The target here is the single-stranded DNA-binding protein of the bacterium Negativicoccus succinicivorans, a member of a family that coats and protects exposed single strands of DNA. The chain shown may be one domain of it.

Target sequence: MNEVTLVGAIDGEIKAFQGERSTKASFRLVTSRTFNGKEFSDRHNIVLWGDKAQAAADHLTAGDVVMVKGRIGTRKYTKKDGTDAYITEITAYGIYKEVVGTNTNRDEVKVKASGLLKVNDEDIPF

The binder is a nanobody, a single antibody domain that grips its target mainly with three loops, CDR1 to CDR3. Residues are numbered sequentially along each chain as shown, not by an antibody scheme.

Starting nanobody: EVQLQASGGGLVQAGGSLRLSCAASGSSIMEYTMAWYRQSPGKERELVAKSALGRTSYADSVKGRFTISNDAAKNTVDLQMNSLKPEDTAVYYCNAKPLLLLSDRPPKYDVWGQGTQVTVSS

Predicted structure:
Amino acid sequence: MNEVTLVGAIDGEIKAFQGERSTKASFRLVTSRTFNGKEFSDRHNIVLWGDKAQAAADHLTAGDVVMVKGRIGTRKYTKKDGTDAYITEITAYGIYKEVVGTNTNRDEVKVKASGLLKVNDEDIPF
Amino acid sequence: EVQLQASGGGLVQAGGSLRLSCAASGSSIMEYTMAWYRQSPGKERELVAKSALGRTSYADSVKGRFTISNDAAKNTVDLQMNSLKPEDTAVYYCNAKPLLLLSDRPPKYDVWGQGTQVTVSS
Repeated sequence: MNEVTLVGAIDGEIKAFQGERSTKASFRLVTSRTFNGKEFSDRHNIVLWGDKAQAAADHLTAGDVVMVKGRIGTRKYTKKDGTDAYITEITAYGIYKEVVGTNTNRDEVKVKASGLLKVNDEDIPF
Repeated sequence: EVQLQASGGGLVQAGGSLRLSCAASGSSIMEYTMAWYRQSPGKERELVAKSALGRTSYADSVKGRFTISNDAAKNTVDLQMNSLKPEDTAVYYCNAKPLLLLSDRPPKYDVWGQGTQVTVSS
């Protein structure tokens, strides 16, 4: 079993990439906890693919509070200088946001493709 | 589909307390904005409190007296009502409004529980 549920706030911009094979979106999610009166934060790399990636680009922004459902994985990739690196990501299959004066129809959540940054998969591995 | 069952109503003296409970089945409450509404005779149904994703809000008339709380493990949403006043007399309703889902999901559908009567005597 590999299941992750996180509730937190989006930190920074949502990055969107149009690859030859698929659309990808990524963002950081910050979760907080309190221990002995001190607040601690954890940052999580969230990745979405396909129609979900386009929906995220259209309907999410920095500071939004969301619930993410997905799986966690760590992958190796080769940097441009030829060295190996590792990244831990949560691949989301569901993102939930409170609706406040926005469309809630599933068909109306579909992503506007305009403004997506087009990159090759090799340039910015997330 | 989510189903809601509200309970905990009753008769109480002014200044007293009651705790309402909304039990959910069929879906996790974490996928919804959970809310309590109330309706007095001759008045429109009004929002009392709501909770979504760890954030809560209250009608001005109940701030500081009422507390909404979610229990995801029990799949319940409670309304703790303190310092009750005769004007709090109403039928109280639990409500679930779907959160926005950025993936496959059935069509959005709001759900209402059956009402539970709260009566505050002076």

In the starting model, CDR3 did much of the work. L99, L100, L101 and L102 ran along the target's G94 to E98 stretch, with backbone hydrogen bonds from L100 to K97 and from L102 to I95. L102 also reached H59 and L60. From CDR2, L53 sat against the target's V7, V65 and V66, while K50 and R55 formed salt bridges with E98 and A52 lay against that same residue. From CDR1, M30 touched M67, and E31 paired with K69 and rested on Y96. The surface is thus mostly greasy, with charges dotted around it. Both the structures and the verdicts below are computer predictions, and no experiment stands behind them.

Trial 1 made the mutation L99F in CDR3, and it was expected to hurt binding badly. L99 had nestled against the target's Y96, K97 and E98. With phenylalanine there, the model no longer settled on a reliable way of docking, so there are no new contacts to compare. Phenylalanine is also greasy, so its larger, flat ring may have been the problem. The starting design remained the best design so far.

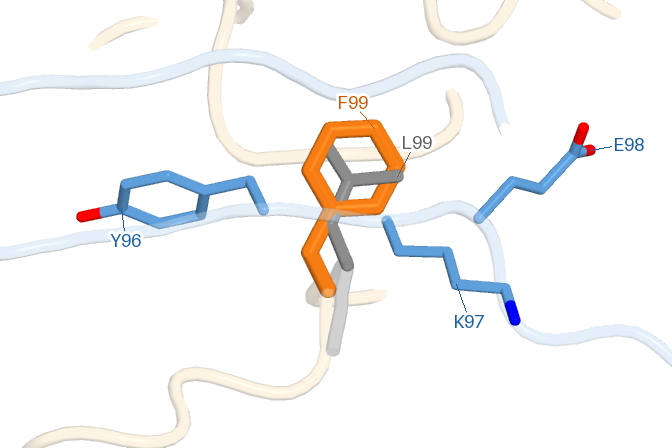
L99F, with the old side chain in gray, the new one in orange and the target's Y96, K97 and E98 in blue; the variant is laid onto the earlier design's pose. Here and below, any dashes link polar atoms that lie close in one sampled model; the description keeps to bonds found in a majority of the models.

Trial 2 made the mutation L100P, one position along. Predicted affinity fell steeply. L100 had held the target's K97 through a backbone hydrogen bond, and the proline variant gave no dependable docked structure. Proline's ring stiffens the backbone, which probably suits a position whose backbone does the binding poorly. The best design so far was unchanged.

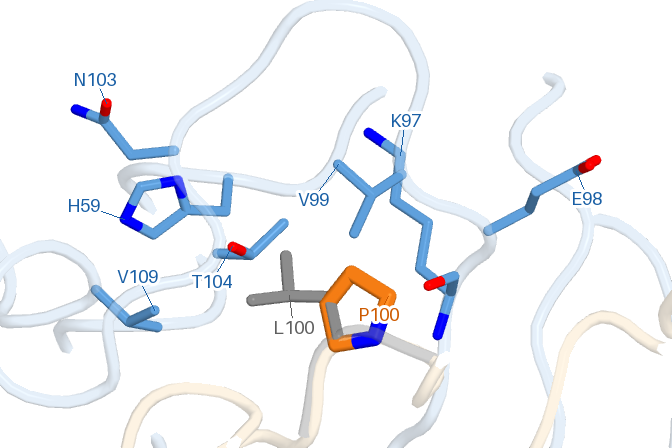
L100P, laid onto the earlier design's pose, with the target's K97, E98 and V99 among the residues drawn.

Trial 3 turned to CDR1 with the mutation M30Y, which underperformed the best design so far in silico. M30 had rested on the target's M67; Y30 hardly met it. The binder also shifted, and the salt bridge between its R55 and the target's E98 disappeared. Tyrosine is bulkier and more polar than methionine, which may have made it a poorer partner for M67. The mutation was not kept.

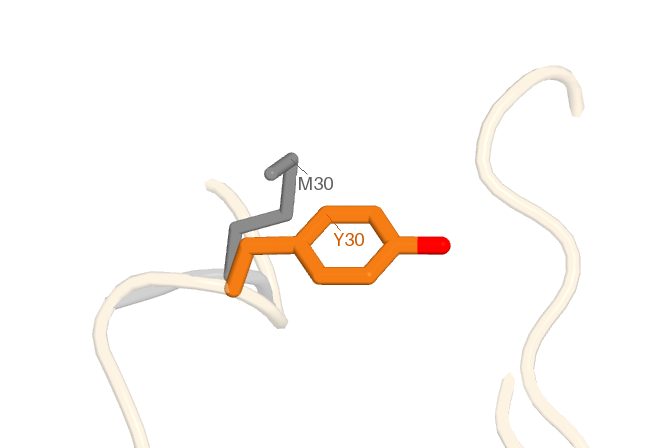
M30Y, with the old binder laid onto the new pose; no target residue lies close enough to be drawn.

Trial 4 made the mutation E31R, also in CDR1, and predicted affinity barely moved. The contacts would suggest something worse: E31 had formed a salt bridge with the target's K69, and R31 put a second positive charge near that lysine. Since the prediction held level, the original salt bridge may have been contributing little. The best design so far still carried E31.

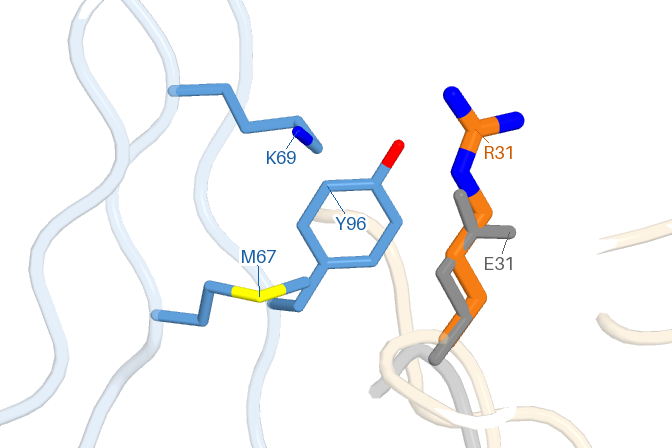
E31R beside the target's M67, K69 and Y96.

Trial 5 made the mutation K108A, late in CDR3, and was predicted to bind about as well as before. K108 had no lasting contact with the target, and neither did A108. Although the pose shifted a little, removing a long charged side chain that touched nothing would be expected to matter little. The best design so far stayed in place.

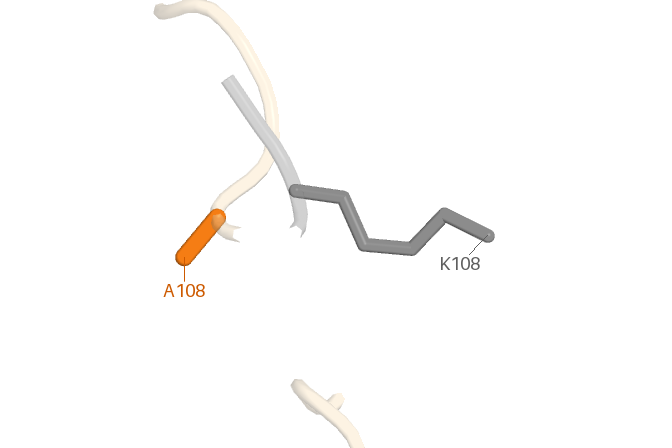
K108A, with the old binder laid onto the new pose; no target residue lies close enough to be drawn.

Trial 6 tried the mutation K108P at the same position, again with no real change in predicted affinity. Proline made no steady contact either. Together with the alanine result, this suggests that the side chain at 108 has little direct part in binding. K108 remained.

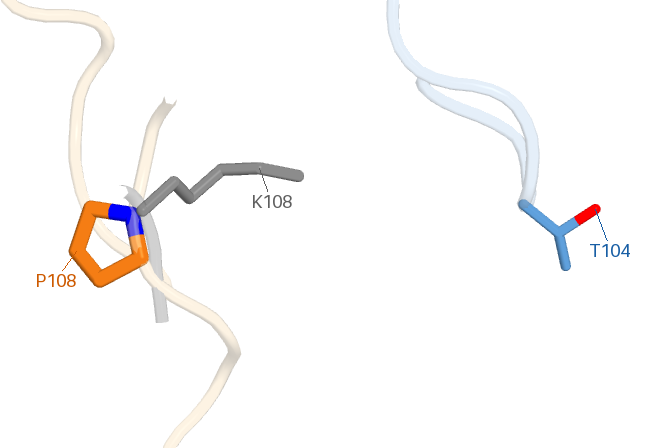
K108P, with the target's T104 drawn.

Trial 7 made the mutation L101V in the middle of CDR3, and the prediction came out level. L101 had touched the target's G94 and Y96; the shorter V101 kept Y96 but let go of G94. Elsewhere, the binder's D104 gained a salt bridge with the target's K52, which may have offset the loss. The mutation was not carried forward.

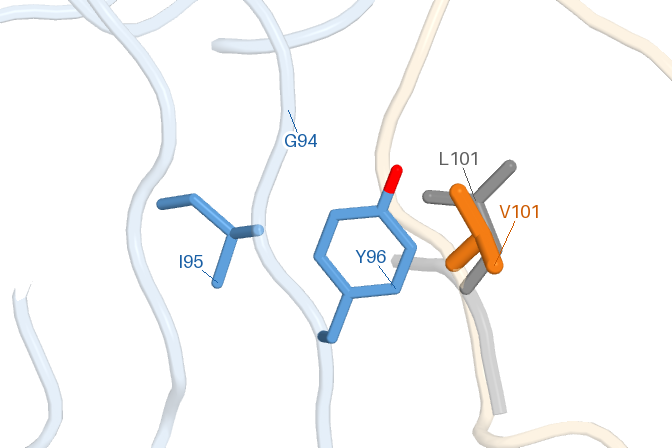
L101V against the target's G94, I95 and Y96.

Trial 8 made the mutation A52V in CDR2, and predicted affinity rose. Both A52 and V52 lay against the target's E98, so the list of contacts looks the same before and after. Valine is larger and greasier than alanine, and may simply have filled the space there better, though the contacts alone don't prove it. V52 was carried forward in the new best design so far.

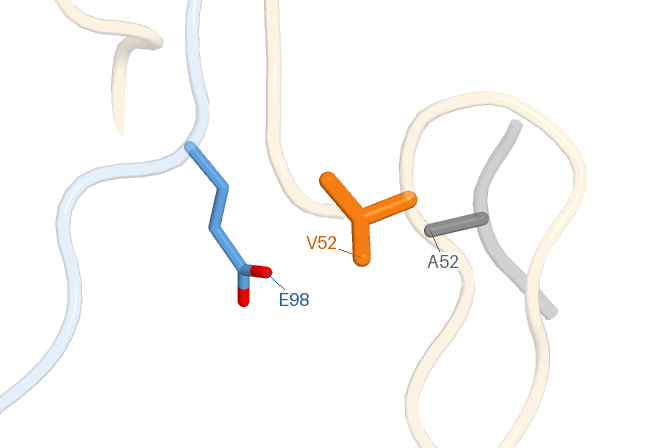
A52V next to the target's E98.

Trial 9 returned to position 99 with the mutation L99I, which was expected to hurt severely. L99 was again in contact with the target's Y96, K97 and E98, and with isoleucine the model found no trustworthy docking. Isoleucine is as greasy as leucine and the same size, differing only in where it branches. Greasiness alone therefore seems not to be enough here, and the shape of the side chain may matter. The design with V52 stayed the best so far.

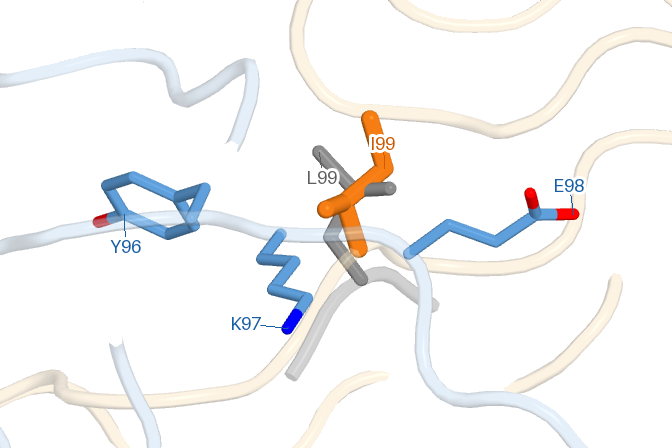
L99I near the target's Y96, K97 and E98, the same residues that surround L99.

Trial 10 made the mutation L102K, and predicted affinity dropped sharply. L102 had been in contact with the target's A55, L60 and I95 and shared a backbone hydrogen bond with I95. K102 kept only A55, and the binder took up a different pose. A charged lysine is a poor match for such a greasy patch, which probably explains much of the loss. L102 was retained.

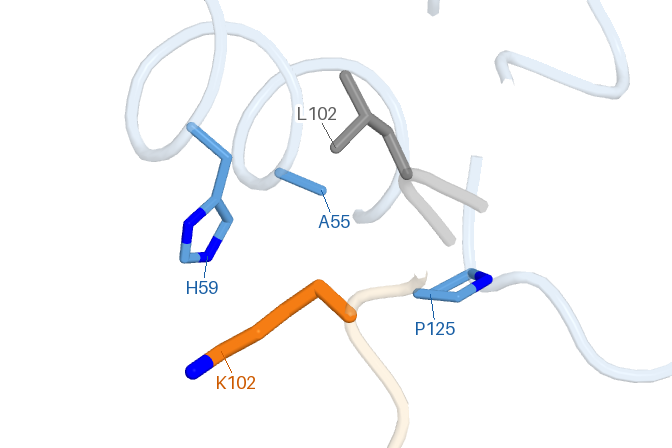
L102K, with the old binder laid onto the new pose and the target's A55, H59 and P125 drawn.

Trial 11 made the mutation E31F in CDR1, and this variant outperformed the best design so far in silico. The salt bridge from E31 to the target's K69 was gone, but F31 lay across M67, K69 and Y96. A large aromatic ring suits the greasy M67 and the aromatic Y96, and that broader contact may outweigh the lost charge pair. One cost appeared elsewhere, as the binder's L99 lost its contact with E98. F31 joined V52 in the new best design so far.

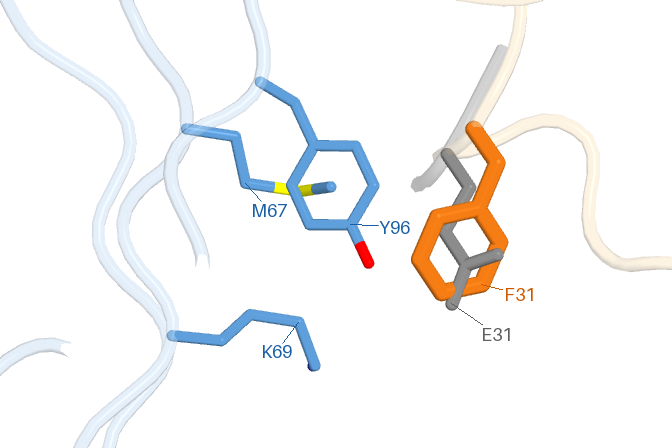
E31F with the target's M67, K69 and Y96.

Trial 12 made the mutation S103G in CDR3, and predicted affinity was higher again. S103 had only grazed the target's D51, K52 and A55, and G103 grazed A55 alone. Fewer contacts don't explain a gain. Glycine is smaller and more flexible, so it may have let the loop settle more easily, but that is a guess. G103 was carried forward alongside V52 and F31.

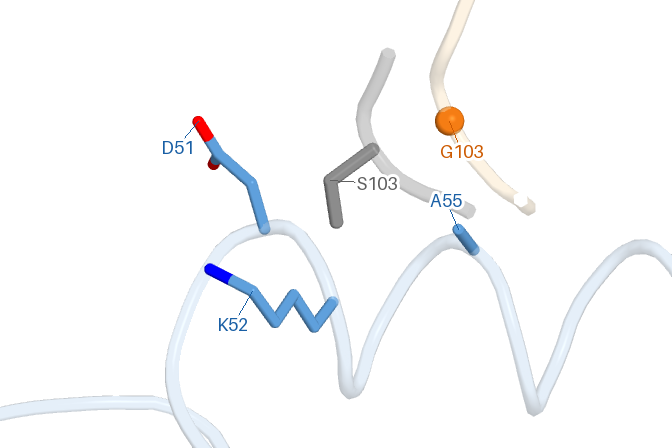
S103G close to the target's D51, K52 and A55.

Trial 13 made the mutation L53Y in CDR2, and predicted affinity was lower. On paper the swap looked generous: Y53 still touched V7 and V65, reached M67 and E98, and its side chain formed hydrogen bonds to the backbone of V65 and E98. L99 also regained E98. Yet Y53 gave up V66 and K97, while M30 lost M67 and L100 lost its side-chain contact with the target's K97. The bulkier tyrosine may have unsettled its neighbors by more than its new bonds repaid. L53 stayed.

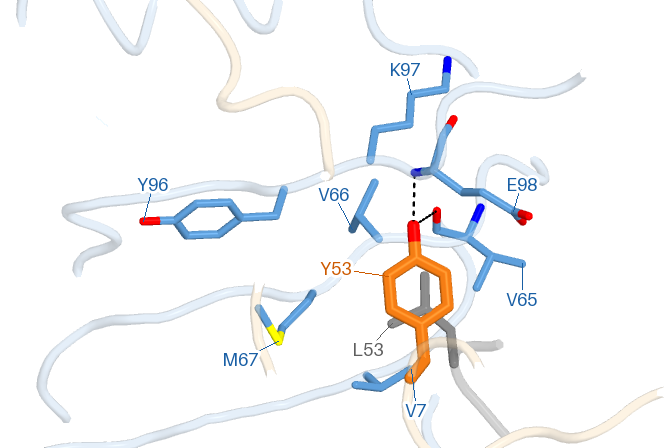
L53Y among the target's V7, V65, V66, M67, Y96, K97 and E98.

Trial 14 made the mutation L101N, and the prediction was essentially unchanged. L101 had touched G94 and Y96. N101 kept Y96 and used its polar side chain to hydrogen-bond with the target's K52 and the backbone of I95, while the binder's L102 gained a backbone hydrogen bond to K52. Against that, L100 lost its packing on K97. New polar bonds may have roughly balanced the lost greasy contact. The best design so far kept L101.

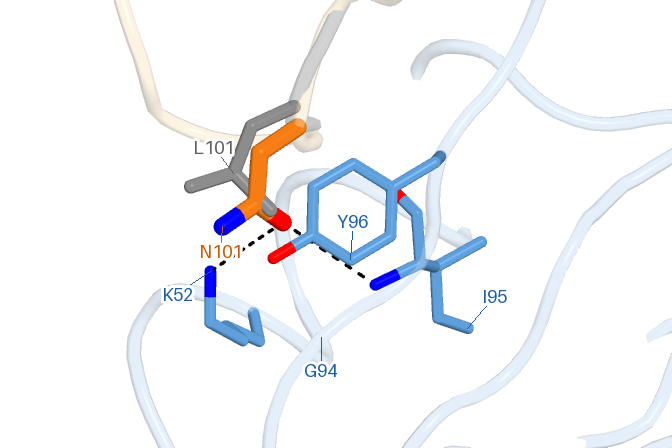
L101N with the target's K52, G94, I95 and Y96.

Trial 15 made the mutation L102T, and predicted affinity held steady. L102 had touched A55, A56, L60 and I95. T102 swapped A56 for H59, kept the backbone hydrogen bond with I95 and added one from its side chain to the I95 backbone, though L100 again lost its packing on K97. Threonine is polar but small and uncharged, which may be why this patch tolerated it. The mutation was not adopted.

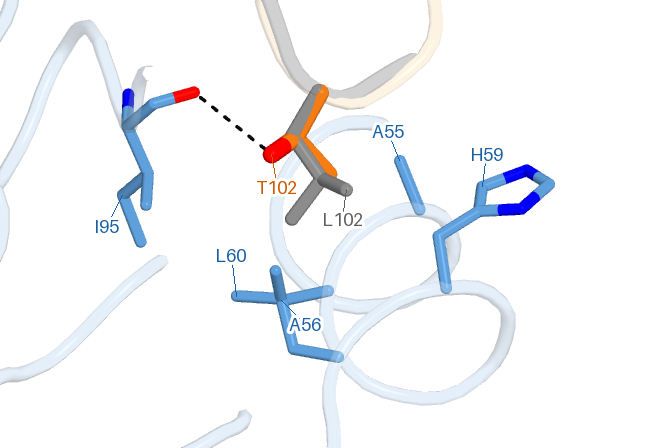
L102T, with the old binder laid onto the new pose and the target's A55, A56, H59, L60 and I95 drawn.

The overall best was therefore the design from trial 12, carrying A52V, E31F and S103G. Its predicted affinity is far higher than that of the starting nanobody, and its modelled interface is confident.

Final nanobody: EVQLQASGGGLVQAGGSLRLSCAASGSSIMFYTMAWYRQSPGKERELVAKSVLGRTSYADSVKGRFTISNDAAKNTVDLQMNSLKPEDTAVYYCNAKPLLLLGDRPPKYDVWGQGTQVTVSS

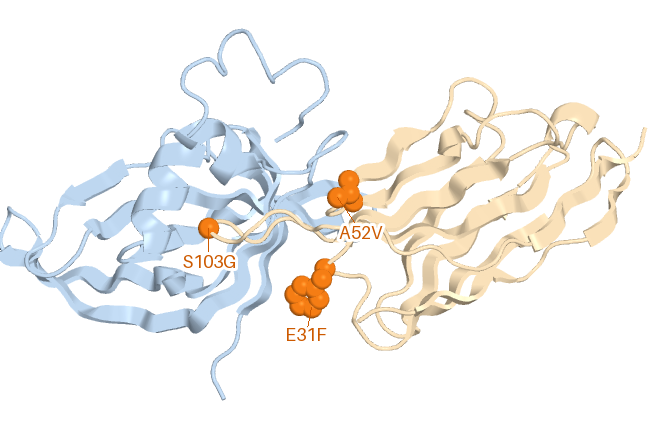
The whole final complex, with the target in pale blue, the binder in pale orange and the changed side chains V52, F31 and G103 as orange spheres.

What does this target want from a binder? The predictions favor a greasy CDR3 ridge laid along G94 to E98. Position 99 is the strictest: leucine worked, while phenylalanine and isoleucine both failed badly. Position 100 needs a backbone free to bond with K97, so proline is best avoided. Position 102 should suit the greasy patch around A55, L60 and I95; leucine and threonine were predicted to be equals, but lysine was not tolerated. Position 101 is more forgiving, as leucine, valine and asparagine scored alike.

Around that ridge, the predictions favor a broad aromatic at 31, over M67, K69 and Y96, rather than a charge of either sign. They favor methionine at 30 and leucine at 53 over tyrosine, even where tyrosine adds hydrogen bonds. Valine at 52 was preferred to alanine against E98, and glycine at 103 to serine, though the contacts explain neither well. Position 108 appears free to vary, at least to alanine or proline. The broader lesson is that an added hydrogen bond or salt bridge did not reliably raise predicted affinity here, while a side chain whose size and greasiness matched its surroundings often served better.